# Side-chain edits in a nanobody against a DUF3703 domain-containing protein

The target, a DUF3703 domain-containing protein: MPPALLEAFTAEMAAARAPGPVAQRWRAAERAHILSQPWPWPHARTHGVMLRLALRDRDVRETVGQLVRLAVAAPGSAAGKYPDGNTGRTRAGLTTPMPIPDDLAALLREAGVALRP

The starting nanobody, numbered sequentially along its chain: QVQLVESGGGLVQPGGSLRLSCAASGFPIKDYFLTWVRQAPGKGPEWIADIYGKVLRERDDSTKGRFTISRDNAKNTLYLQMTSLKPEDTALYYCTALDVSGDWYEDPKDYRGPGTQVTVSS

Computed backbone of the complex, before any changes:
Amino acid sequence: MPPALLEAFTAEMAAARAPGPVAQRWRAAERAHILSQPWPWPHARTHGVMLRLALRDRDVRETVGQLVRLAVAAPGSAAGKYPDGNTGRTRAGLTTPMPIPDDLAALLREAGVALRP
Amino acid sequence: QVQLVESGGGLVQPGGSLRLSCAASGFPIKDYFLTWVRQAPGKGPEWIADIYGKVLRERDDSTKGRFTISRDNAKNTLYLQMTSLKPEDTALYYCTALDVSGDWYEDPKDYRGPGTQVTVSS
Repeated sequence: MPPALLEAFTAEMAAARAPGPVAQRWRAAERAHILSQPWPWPHARTHGVMLRLALRDRDVRETVGQLVRLAVAAPGSAAGKYPDGNTGRTRAGLTTPMPIPDDLAALLREAGVALRP
Repeated sequence: QVQLVESGGGLVQPGGSLRLSCAASGFPIKDYFLTWVRQAPGKGPEWIADIYGKVLRERDDSTKGRFTISRDNAKNTLYLQMTSLKPEDTALYYCTALDVSGDWYEDPKDYRGPGTQVTVSS
């Protein structure tokens, strides 16, 4: 993971792990997921963070979904099989491409990650 | 002993400016994820801005273009520059610091200051 992308990813992961408003924490985790998908271990770690968020929210559906995603994240990234822009939420679907926020798209392009609009 | 202490709040007229400070002791802020949060009476906590390394983020809606986060590593102090203040900015403002070194399965060590009151009124 290139240094500038790693800094942005670390900031989003910290925001997701920090105490604060639930919606802000999930937004940060979703943004970290979008940035991390090309890399096996950062991708798996974002699902670990989402699992902890789901457990704290006592959300059974999200918890089960994050357990599955945690198991498949690293293999998926290693194979290059990940949906661009996917937030990582259970409701998003495992393979569903989603629009990438403009600021994240810029970071990914600067890091040399191939994207389609 | 780890401590965060905010200062610089007070009563200010609409359109005015304030610079809030968050002085840290017991740890070097350069290695931490730092956040400004505000809480108005009867409302939940509201994220304003954060900074980590060279990455900074500022809220892009109600405070867009008016609030700027910065830090001075030599003085071990985090700042929030507030301009064009409005009555709806009235709140308790506090800073937080999060140790980012742990793994996802660990509870991160986090610190919060007691806050400084900002009141914007005629």

All structures and changes in binding described here are computational predictions, and none has been checked by experiment.

## Trial 1: glycine in place of Arg57

Glycine in place of Arg57, in the binder's CDR2 loop, is computed to be unfavorable. The arginine forms a salt bridge with target Glu12, whereas the variant cannot be placed reliably on the target. Removing the whole side chain may loosen the loop, so the lost charge need not be the cause. The starting design remains the current lead.

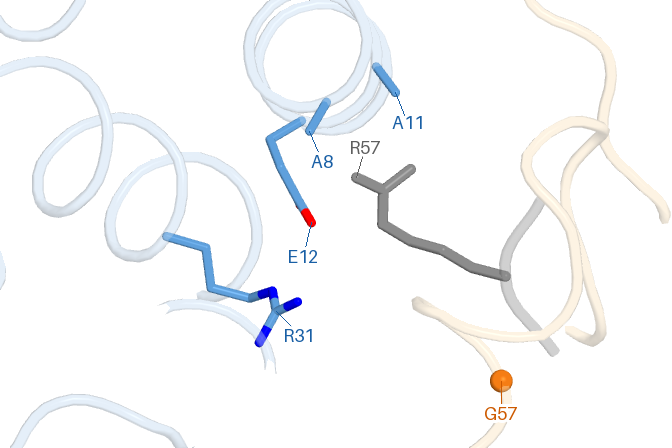
Glycine (orange) in place of Arg57 (gray), with the variant laid onto the earlier pose near target Ala8, Ala11, Glu12 and Arg31 (blue). Here and below, any dashes link polar atoms that lie close in one sampled model; a bond that most other predictions lack is treated as absent in the text.

## Trial 2: tyrosine in place of Trp104

With tyrosine in place of Trp104 in CDR3, the nanobody is expected to be a weaker binder. Tryptophan lies against target Arg45, Gly48, Val49, Arg52 and Leu70, with a backbone hydrogen bond to Arg52. Tyrosine picks up target Arg17 but loses Arg52 and Leu70, and the binder's Val100 and Gly102 also lose contacts. The smaller ring probably cannot span this surface.

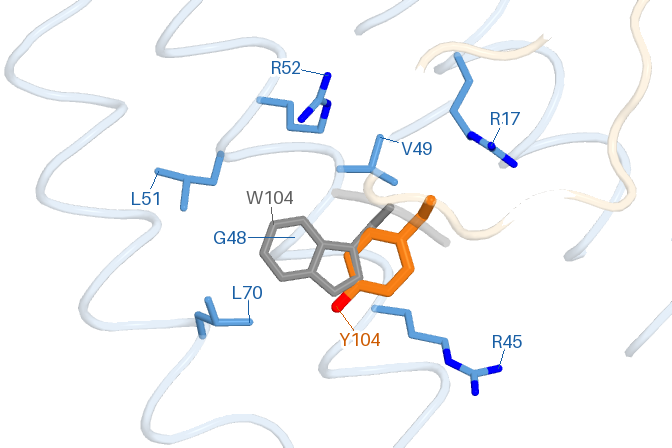
Tyrosine in place of Trp104, among target Arg17, Arg45, Gly48, Val49, Arg52 and Leu70.

## Trial 3: isoleucine in place of Phe33

In CDR1, isoleucine in place of Phe33 is computed to be strongly unfavorable. Phenylalanine covers Ala11, Ala14 and Ala15 on a target helix, and no dependable binding mode emerges without it. Alanines leave a low, nonpolar surface that plausibly suits a broad ring better than a branched chain.

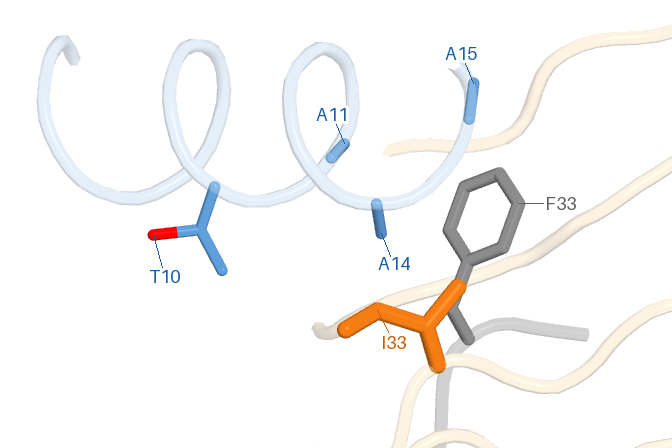
Isoleucine in place of Phe33, beside target Thr10, Ala11, Ala14 and Ala15.

## Trial 4: leucine in place of Asp103

A weaker binder is expected from leucine in place of Asp103 in CDR3. Aspartate pairs its charge with target Arg45 and makes a backbone hydrogen bond to target Arg17. The variant's position is uncertain, but a hydrocarbon side chain cannot supply that salt bridge, which may explain the loss.

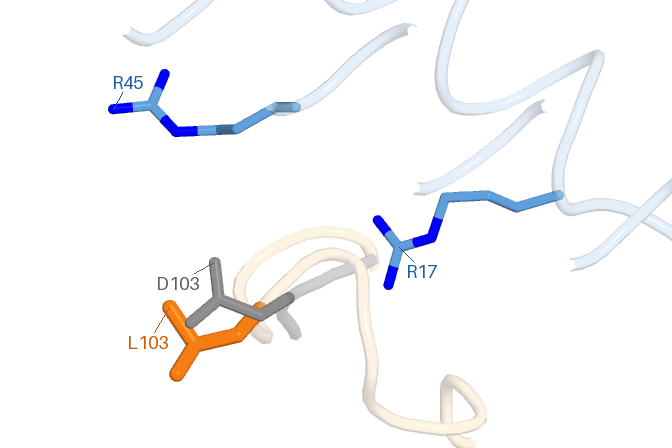
Leucine in place of Asp103, with target Arg17 and Arg45.

## Trial 5: lysine in place of Leu98

Lysine in place of Leu98, in CDR3, is computed to be unfavorable. Leucine touches target Ala14 and Ala18, while lysine shifts to Ala18 and Pro19. Other contacts rearrange in both directions, with the binder's Tyr52 gaining target Ala14 and its Phe33 losing target Ala11. A charged group is probably a poor match for this nonpolar patch.

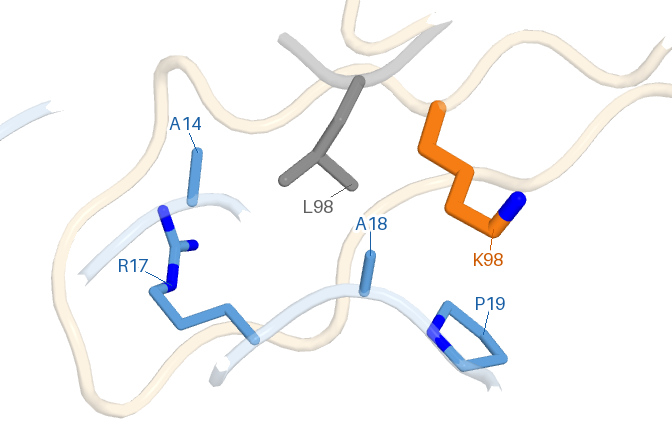
Lysine in place of Leu98, near target Ala14, Arg17, Ala18 and Pro19.

## Trial 6: arginine in place of Val55

Arginine in place of Val55, in CDR2, is computed to be roughly neutral. Valine meets target Glu7 and Ala11, and arginine keeps only Ala11. Among other shifts, binder Val100 gains a backbone hydrogen bond to target Arg17, while binder Arg57 loses its salt bridge. Gains and losses may cancel, and the edit is not kept.

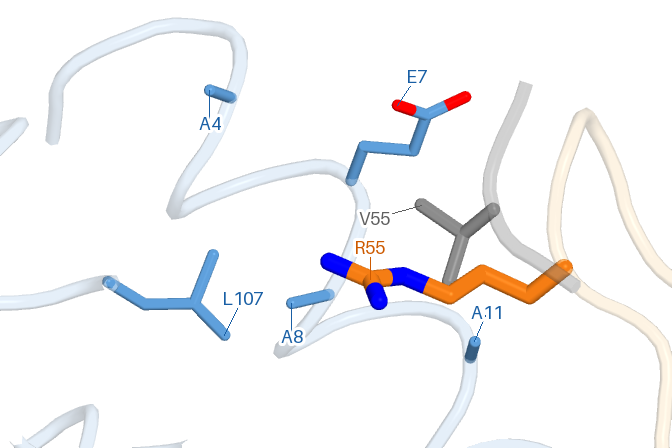
Arginine in place of Val55, beside target Ala4, Glu7, Ala8 and Ala11.

## Trial 7: methionine in place of Gly53

Methionine in place of Gly53, also in CDR2, is expected to give a weaker binder. Glycine only grazes target Glu7, and the variant has no well-defined placement, so contacts do not explain the result. The loop may need glycine's small size or backbone freedom.

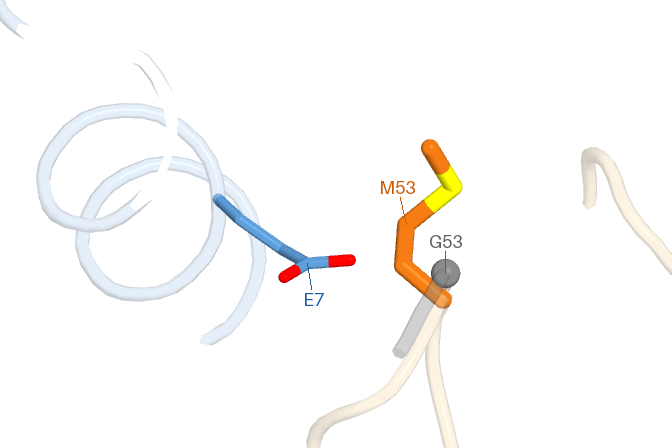
Methionine in place of Gly53, near target Glu7.

## Trial 8: glutamine in place of Trp104

Putting glutamine in place of Trp104 in CDR3 is computed to be unfavorable. Tryptophan's contacts extend from target Arg45 to Leu70, while those of glutamine cannot be assigned with confidence. A flexible, polar amide probably substitutes poorly for the broad face of the indole ring.

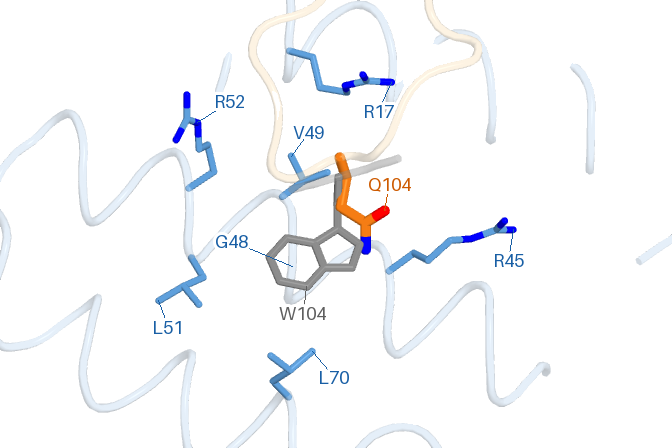
Glutamine in place of Trp104, among target Arg45, Gly48, Val49, Arg52 and Leu70.

## Trial 9: tryptophan in place of Asp107

The design with tryptophan in place of Asp107, in CDR3, is expected to be a weaker binder. Aspartate forms salt bridges with target Arg52 and Arg56. Tryptophan rests against these arginines and target Arg17 without balancing their charge, and binder Trp104 loses its packing against target Arg52 and Leu70. Charge pairing appears to be worth more here than added bulk.

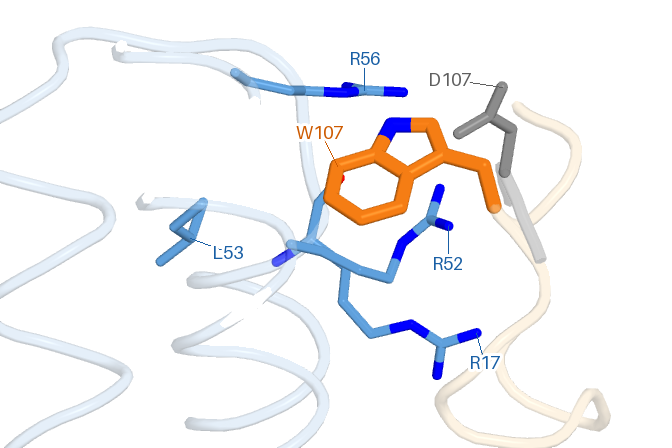
Tryptophan in place of Asp107, with target Arg17, Arg52, Leu53 and Arg56.

## Trial 10: alanine in place of Phe33

A much weaker binder is expected with alanine in place of Phe33 in CDR1. The ring that covers target Ala11, Ala14 and Ala15 shrinks to a methyl group, and the modelled complex becomes unreliable. Together with the isoleucine result, this suggests that nonpolar character needs the right size and shape here.

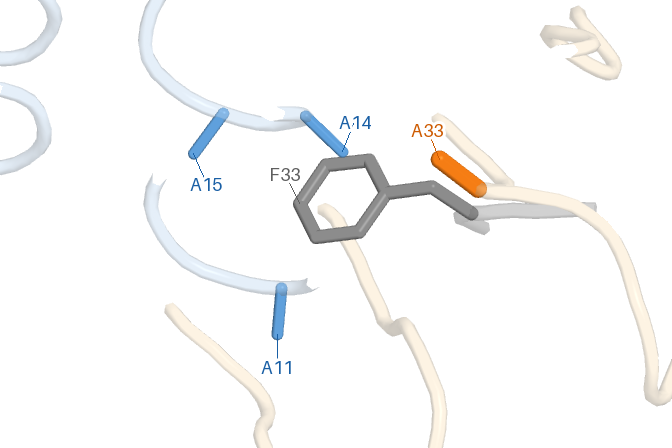
Alanine in place of Phe33, beside target Ala11, Ala14 and Ala15.

## Trial 11: threonine in place of Trp104

Threonine in place of Trp104, in CDR3, is computed to be unfavorable. No trustworthy arrangement is found for the variant. Its short, branched side chain is unlikely to cover target Gly48 and Val49 and still reach Leu70, as tryptophan does.

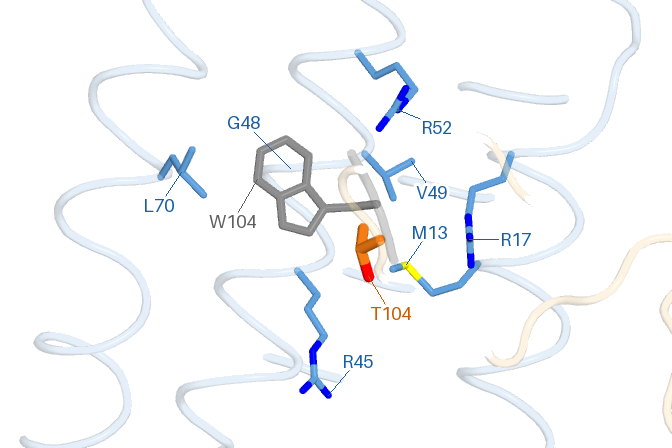
Threonine in place of Trp104, among target Arg45, Gly48, Val49, Arg52 and Leu70.

## Trial 12: phenylalanine in place of Trp104

With phenylalanine in place of Trp104, the nanobody is expected to be a weaker binder. How this CDR3 variant sits on the target is unresolved. Aromatic character alone seems insufficient for the surface around target Gly48, which may require tryptophan's larger fused rings. The current lead is still the starting design.

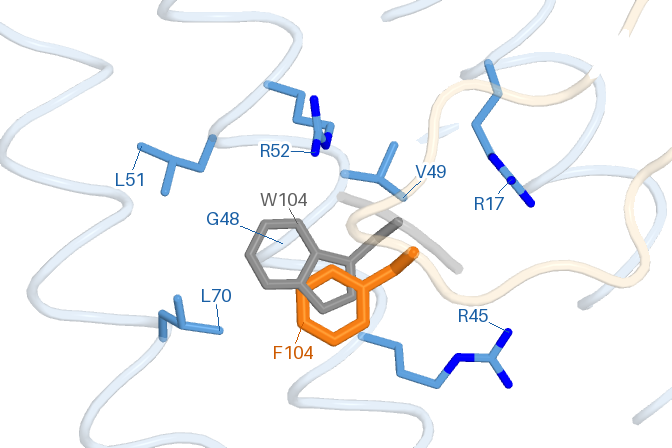
Phenylalanine in place of Trp104, near target Arg45, Gly48, Val49, Arg52 and Leu70.

## Trial 13: proline in place of Gly102

Proline in place of Gly102, in CDR3, is computed to be favorable. The backbone hydrogen bond from this position to target Arg17 persists, and binder Glu106 gains a backbone hydrogen bond to the same arginine. Proline restricts a backbone that glycine leaves flexible, so it may hold the loop in a shape suited to Arg17. This variant becomes the current lead.

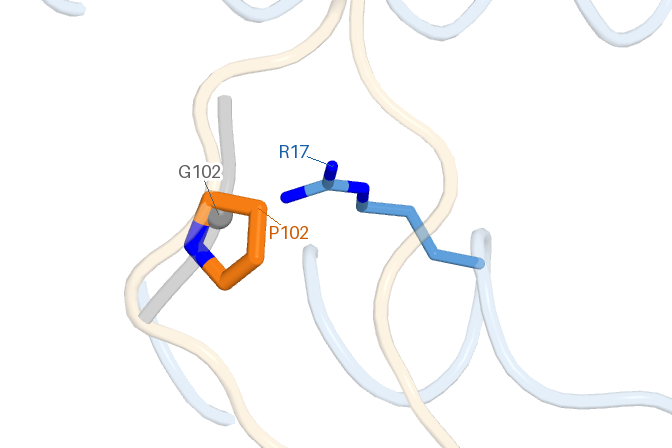
Proline in place of Gly102, beside target Arg17.

## Trial 14: tyrosine in place of Trp104, alongside Pro102

In the current lead, tyrosine in place of Trp104 is computed to be strongly unfavorable. Here the CDR3 tryptophan contacts target Arg45, Gly48, Arg52 and Leu70, while the tyrosine variant finds no convincing fit. The nearby proline apparently does not compensate for a smaller ring.

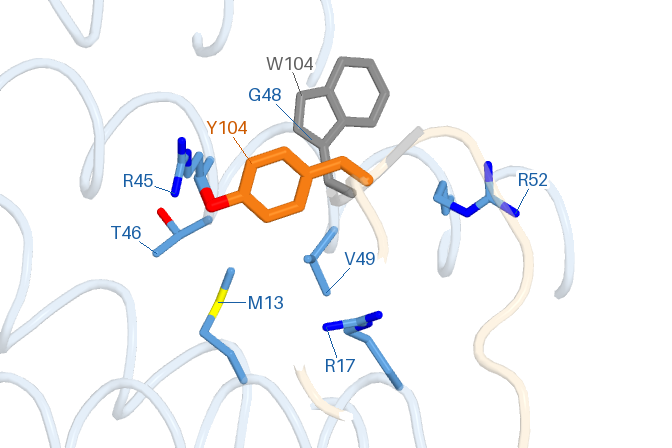
Tyrosine in place of Trp104, with target Arg17, Arg45, Gly48, Val49 and Arg52.

## Trial 15: valine in place of Asp103

Valine in place of Asp103, in CDR3, is expected to give a much weaker binder. Aspartate links to target Arg45 by charge and to target Arg17 through the backbone, whereas valine's contacts remain uncertain. As with leucine, the likely cost is the missing carboxylate, and branching close to the backbone may also strain the loop.

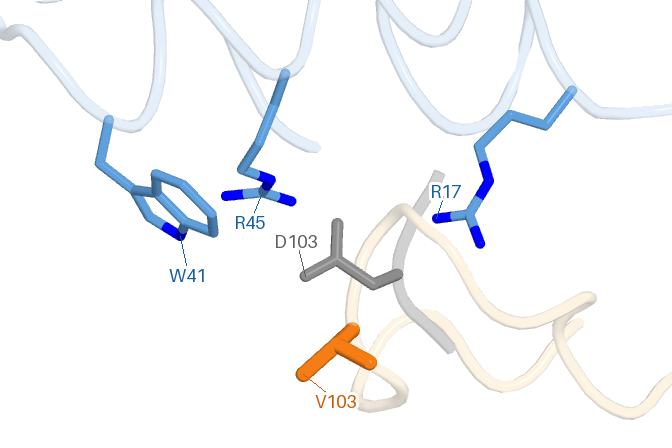
Valine in place of Asp103, near target Arg17, Trp41 and Arg45.

## Trial 16: glutamate in place of Tyr52

In CDR2, glutamate in place of Tyr52 is computed to be strongly unfavorable. Tyrosine lies along target Glu7, Thr10 and Ala11. The variant binds in a different modelled pose, with glutamate against target Pro40 and Trp41 and hydrogen bonded to the Trp41 backbone. Losing the ring and bringing negative charge near target Glu7 may both disfavor the original arrangement.

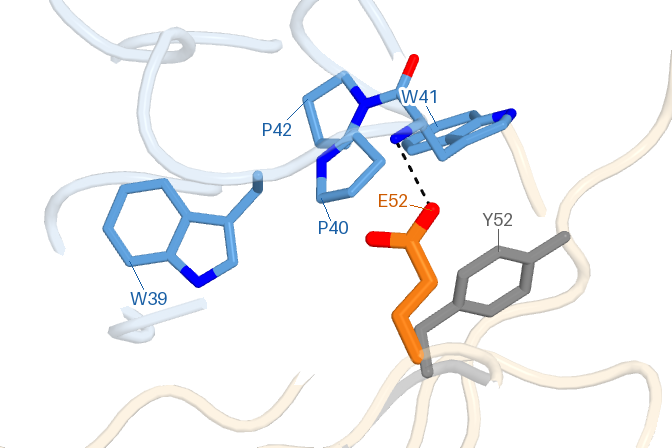
Glutamate in place of Tyr52, with the old binder laid onto the new pose near target Trp39, Pro40, Trp41 and Pro42.

## Trial 17: histidine in place of Glu106

A much weaker binder is expected from histidine in place of Glu106 in CDR3. Glutamate makes a backbone hydrogen bond to target Arg17, but histidine has no consistent partner on the target. Binder Pro102 and Asp103 also lose their bonds to Arg17, and Asp103 loses its salt bridge with target Arg45. The glutamate side chain may therefore support the shape or placement of the whole loop.

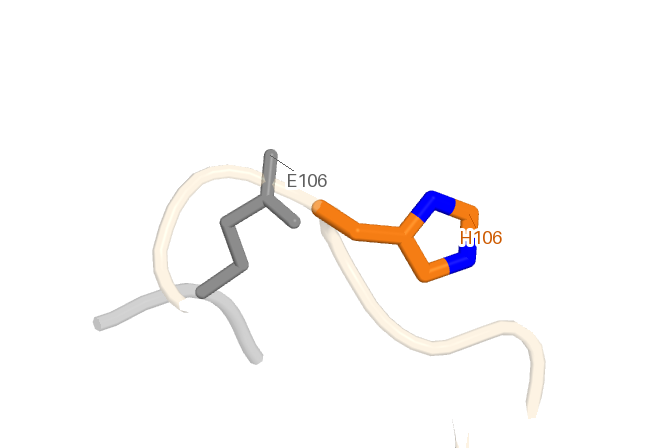
Histidine in place of Glu106, with the old binder laid onto the new pose and no target residue close enough to draw.

## Trial 18: isoleucine in place of Arg57

Isoleucine in place of Arg57, in CDR2, is expected to give a stronger binder. In the current lead, arginine pairs with target Glu12 but also sits near the like charge of target Arg27. Isoleucine only brushes target Ala11 and Ala15, while binder Arg59 gains a hydrogen bond to the backbone of target Pro19 and contact with target Gln24. Relief of repulsion and these new contacts may outweigh the lost salt bridge, and isoleucine, unlike glycine, keeps the backbone constrained. The edit is retained.

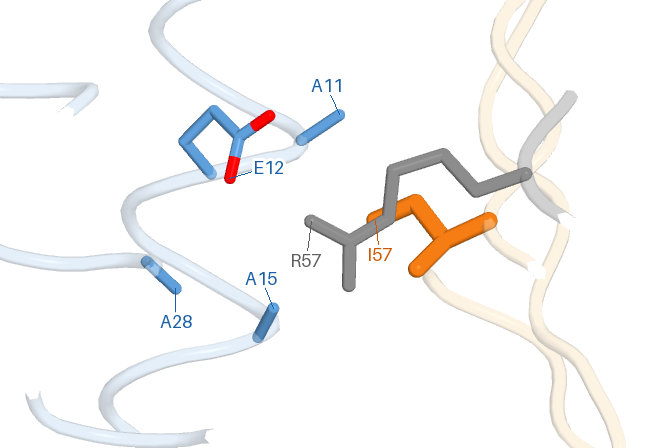
Isoleucine in place of Arg57, near target Ala11, Glu12, Ala15 and Ala28.

## The design with Ile57 and Pro102

The best design overall carries proline in place of Gly102 and isoleucine in place of Arg57. It is expected to be a much stronger binder than the starting nanobody, although its interface is predicted with only moderate confidence.

Its sequence: QVQLVESGGGLVQPGGSLRLSCAASGFPIKDYFLTWVRQAPGKGPEWIADIYGKVLIERDDSTKGRFTISRDNAKNTLYLQMTSLKPEDTALYYCTALDVSPDWYEDPKDYRGPGTQVTVSS

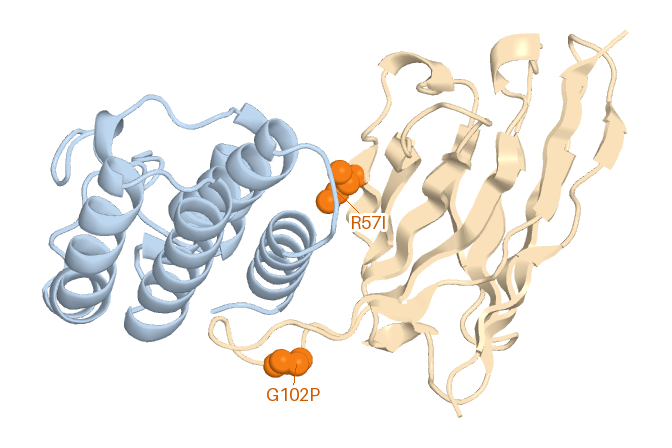
The whole final complex, with the target pale blue, the binder pale orange, and the side chains of binder Ile57 and Pro102 as orange spheres.

## What the predictions favor against this target

Along the target's alanine-rich stretch from Glu7 to Ala18, the predictions favor aromatic and nonpolar cover from the binder's Phe33, Tyr52 and Leu98. Nearby, binder position 55 tolerates arginine as well as valine, and position 57 does best with isoleucine among the residues tried. A salt bridge there appears dispensable when a like charge sits close by.

Around target Arg17, Arg45, Arg52 and Arg56, they favor an acidic CDR3 with a large aromatic anchor. Binder Asp103 and Asp107 supply salt bridges, Pro102 and Glu106 help engage target Arg17 through backbone hydrogen bonds, and Trp104 outperforms every replacement tried.

The binder edits to avoid, by these predictions, are smaller side chains at 33 or 104, hydrophobic replacements for Asp103 or Asp107, glutamate at 52, lysine at 98, and those that may disturb loop shape: methionine at 53, glycine at 57 and histidine at 106.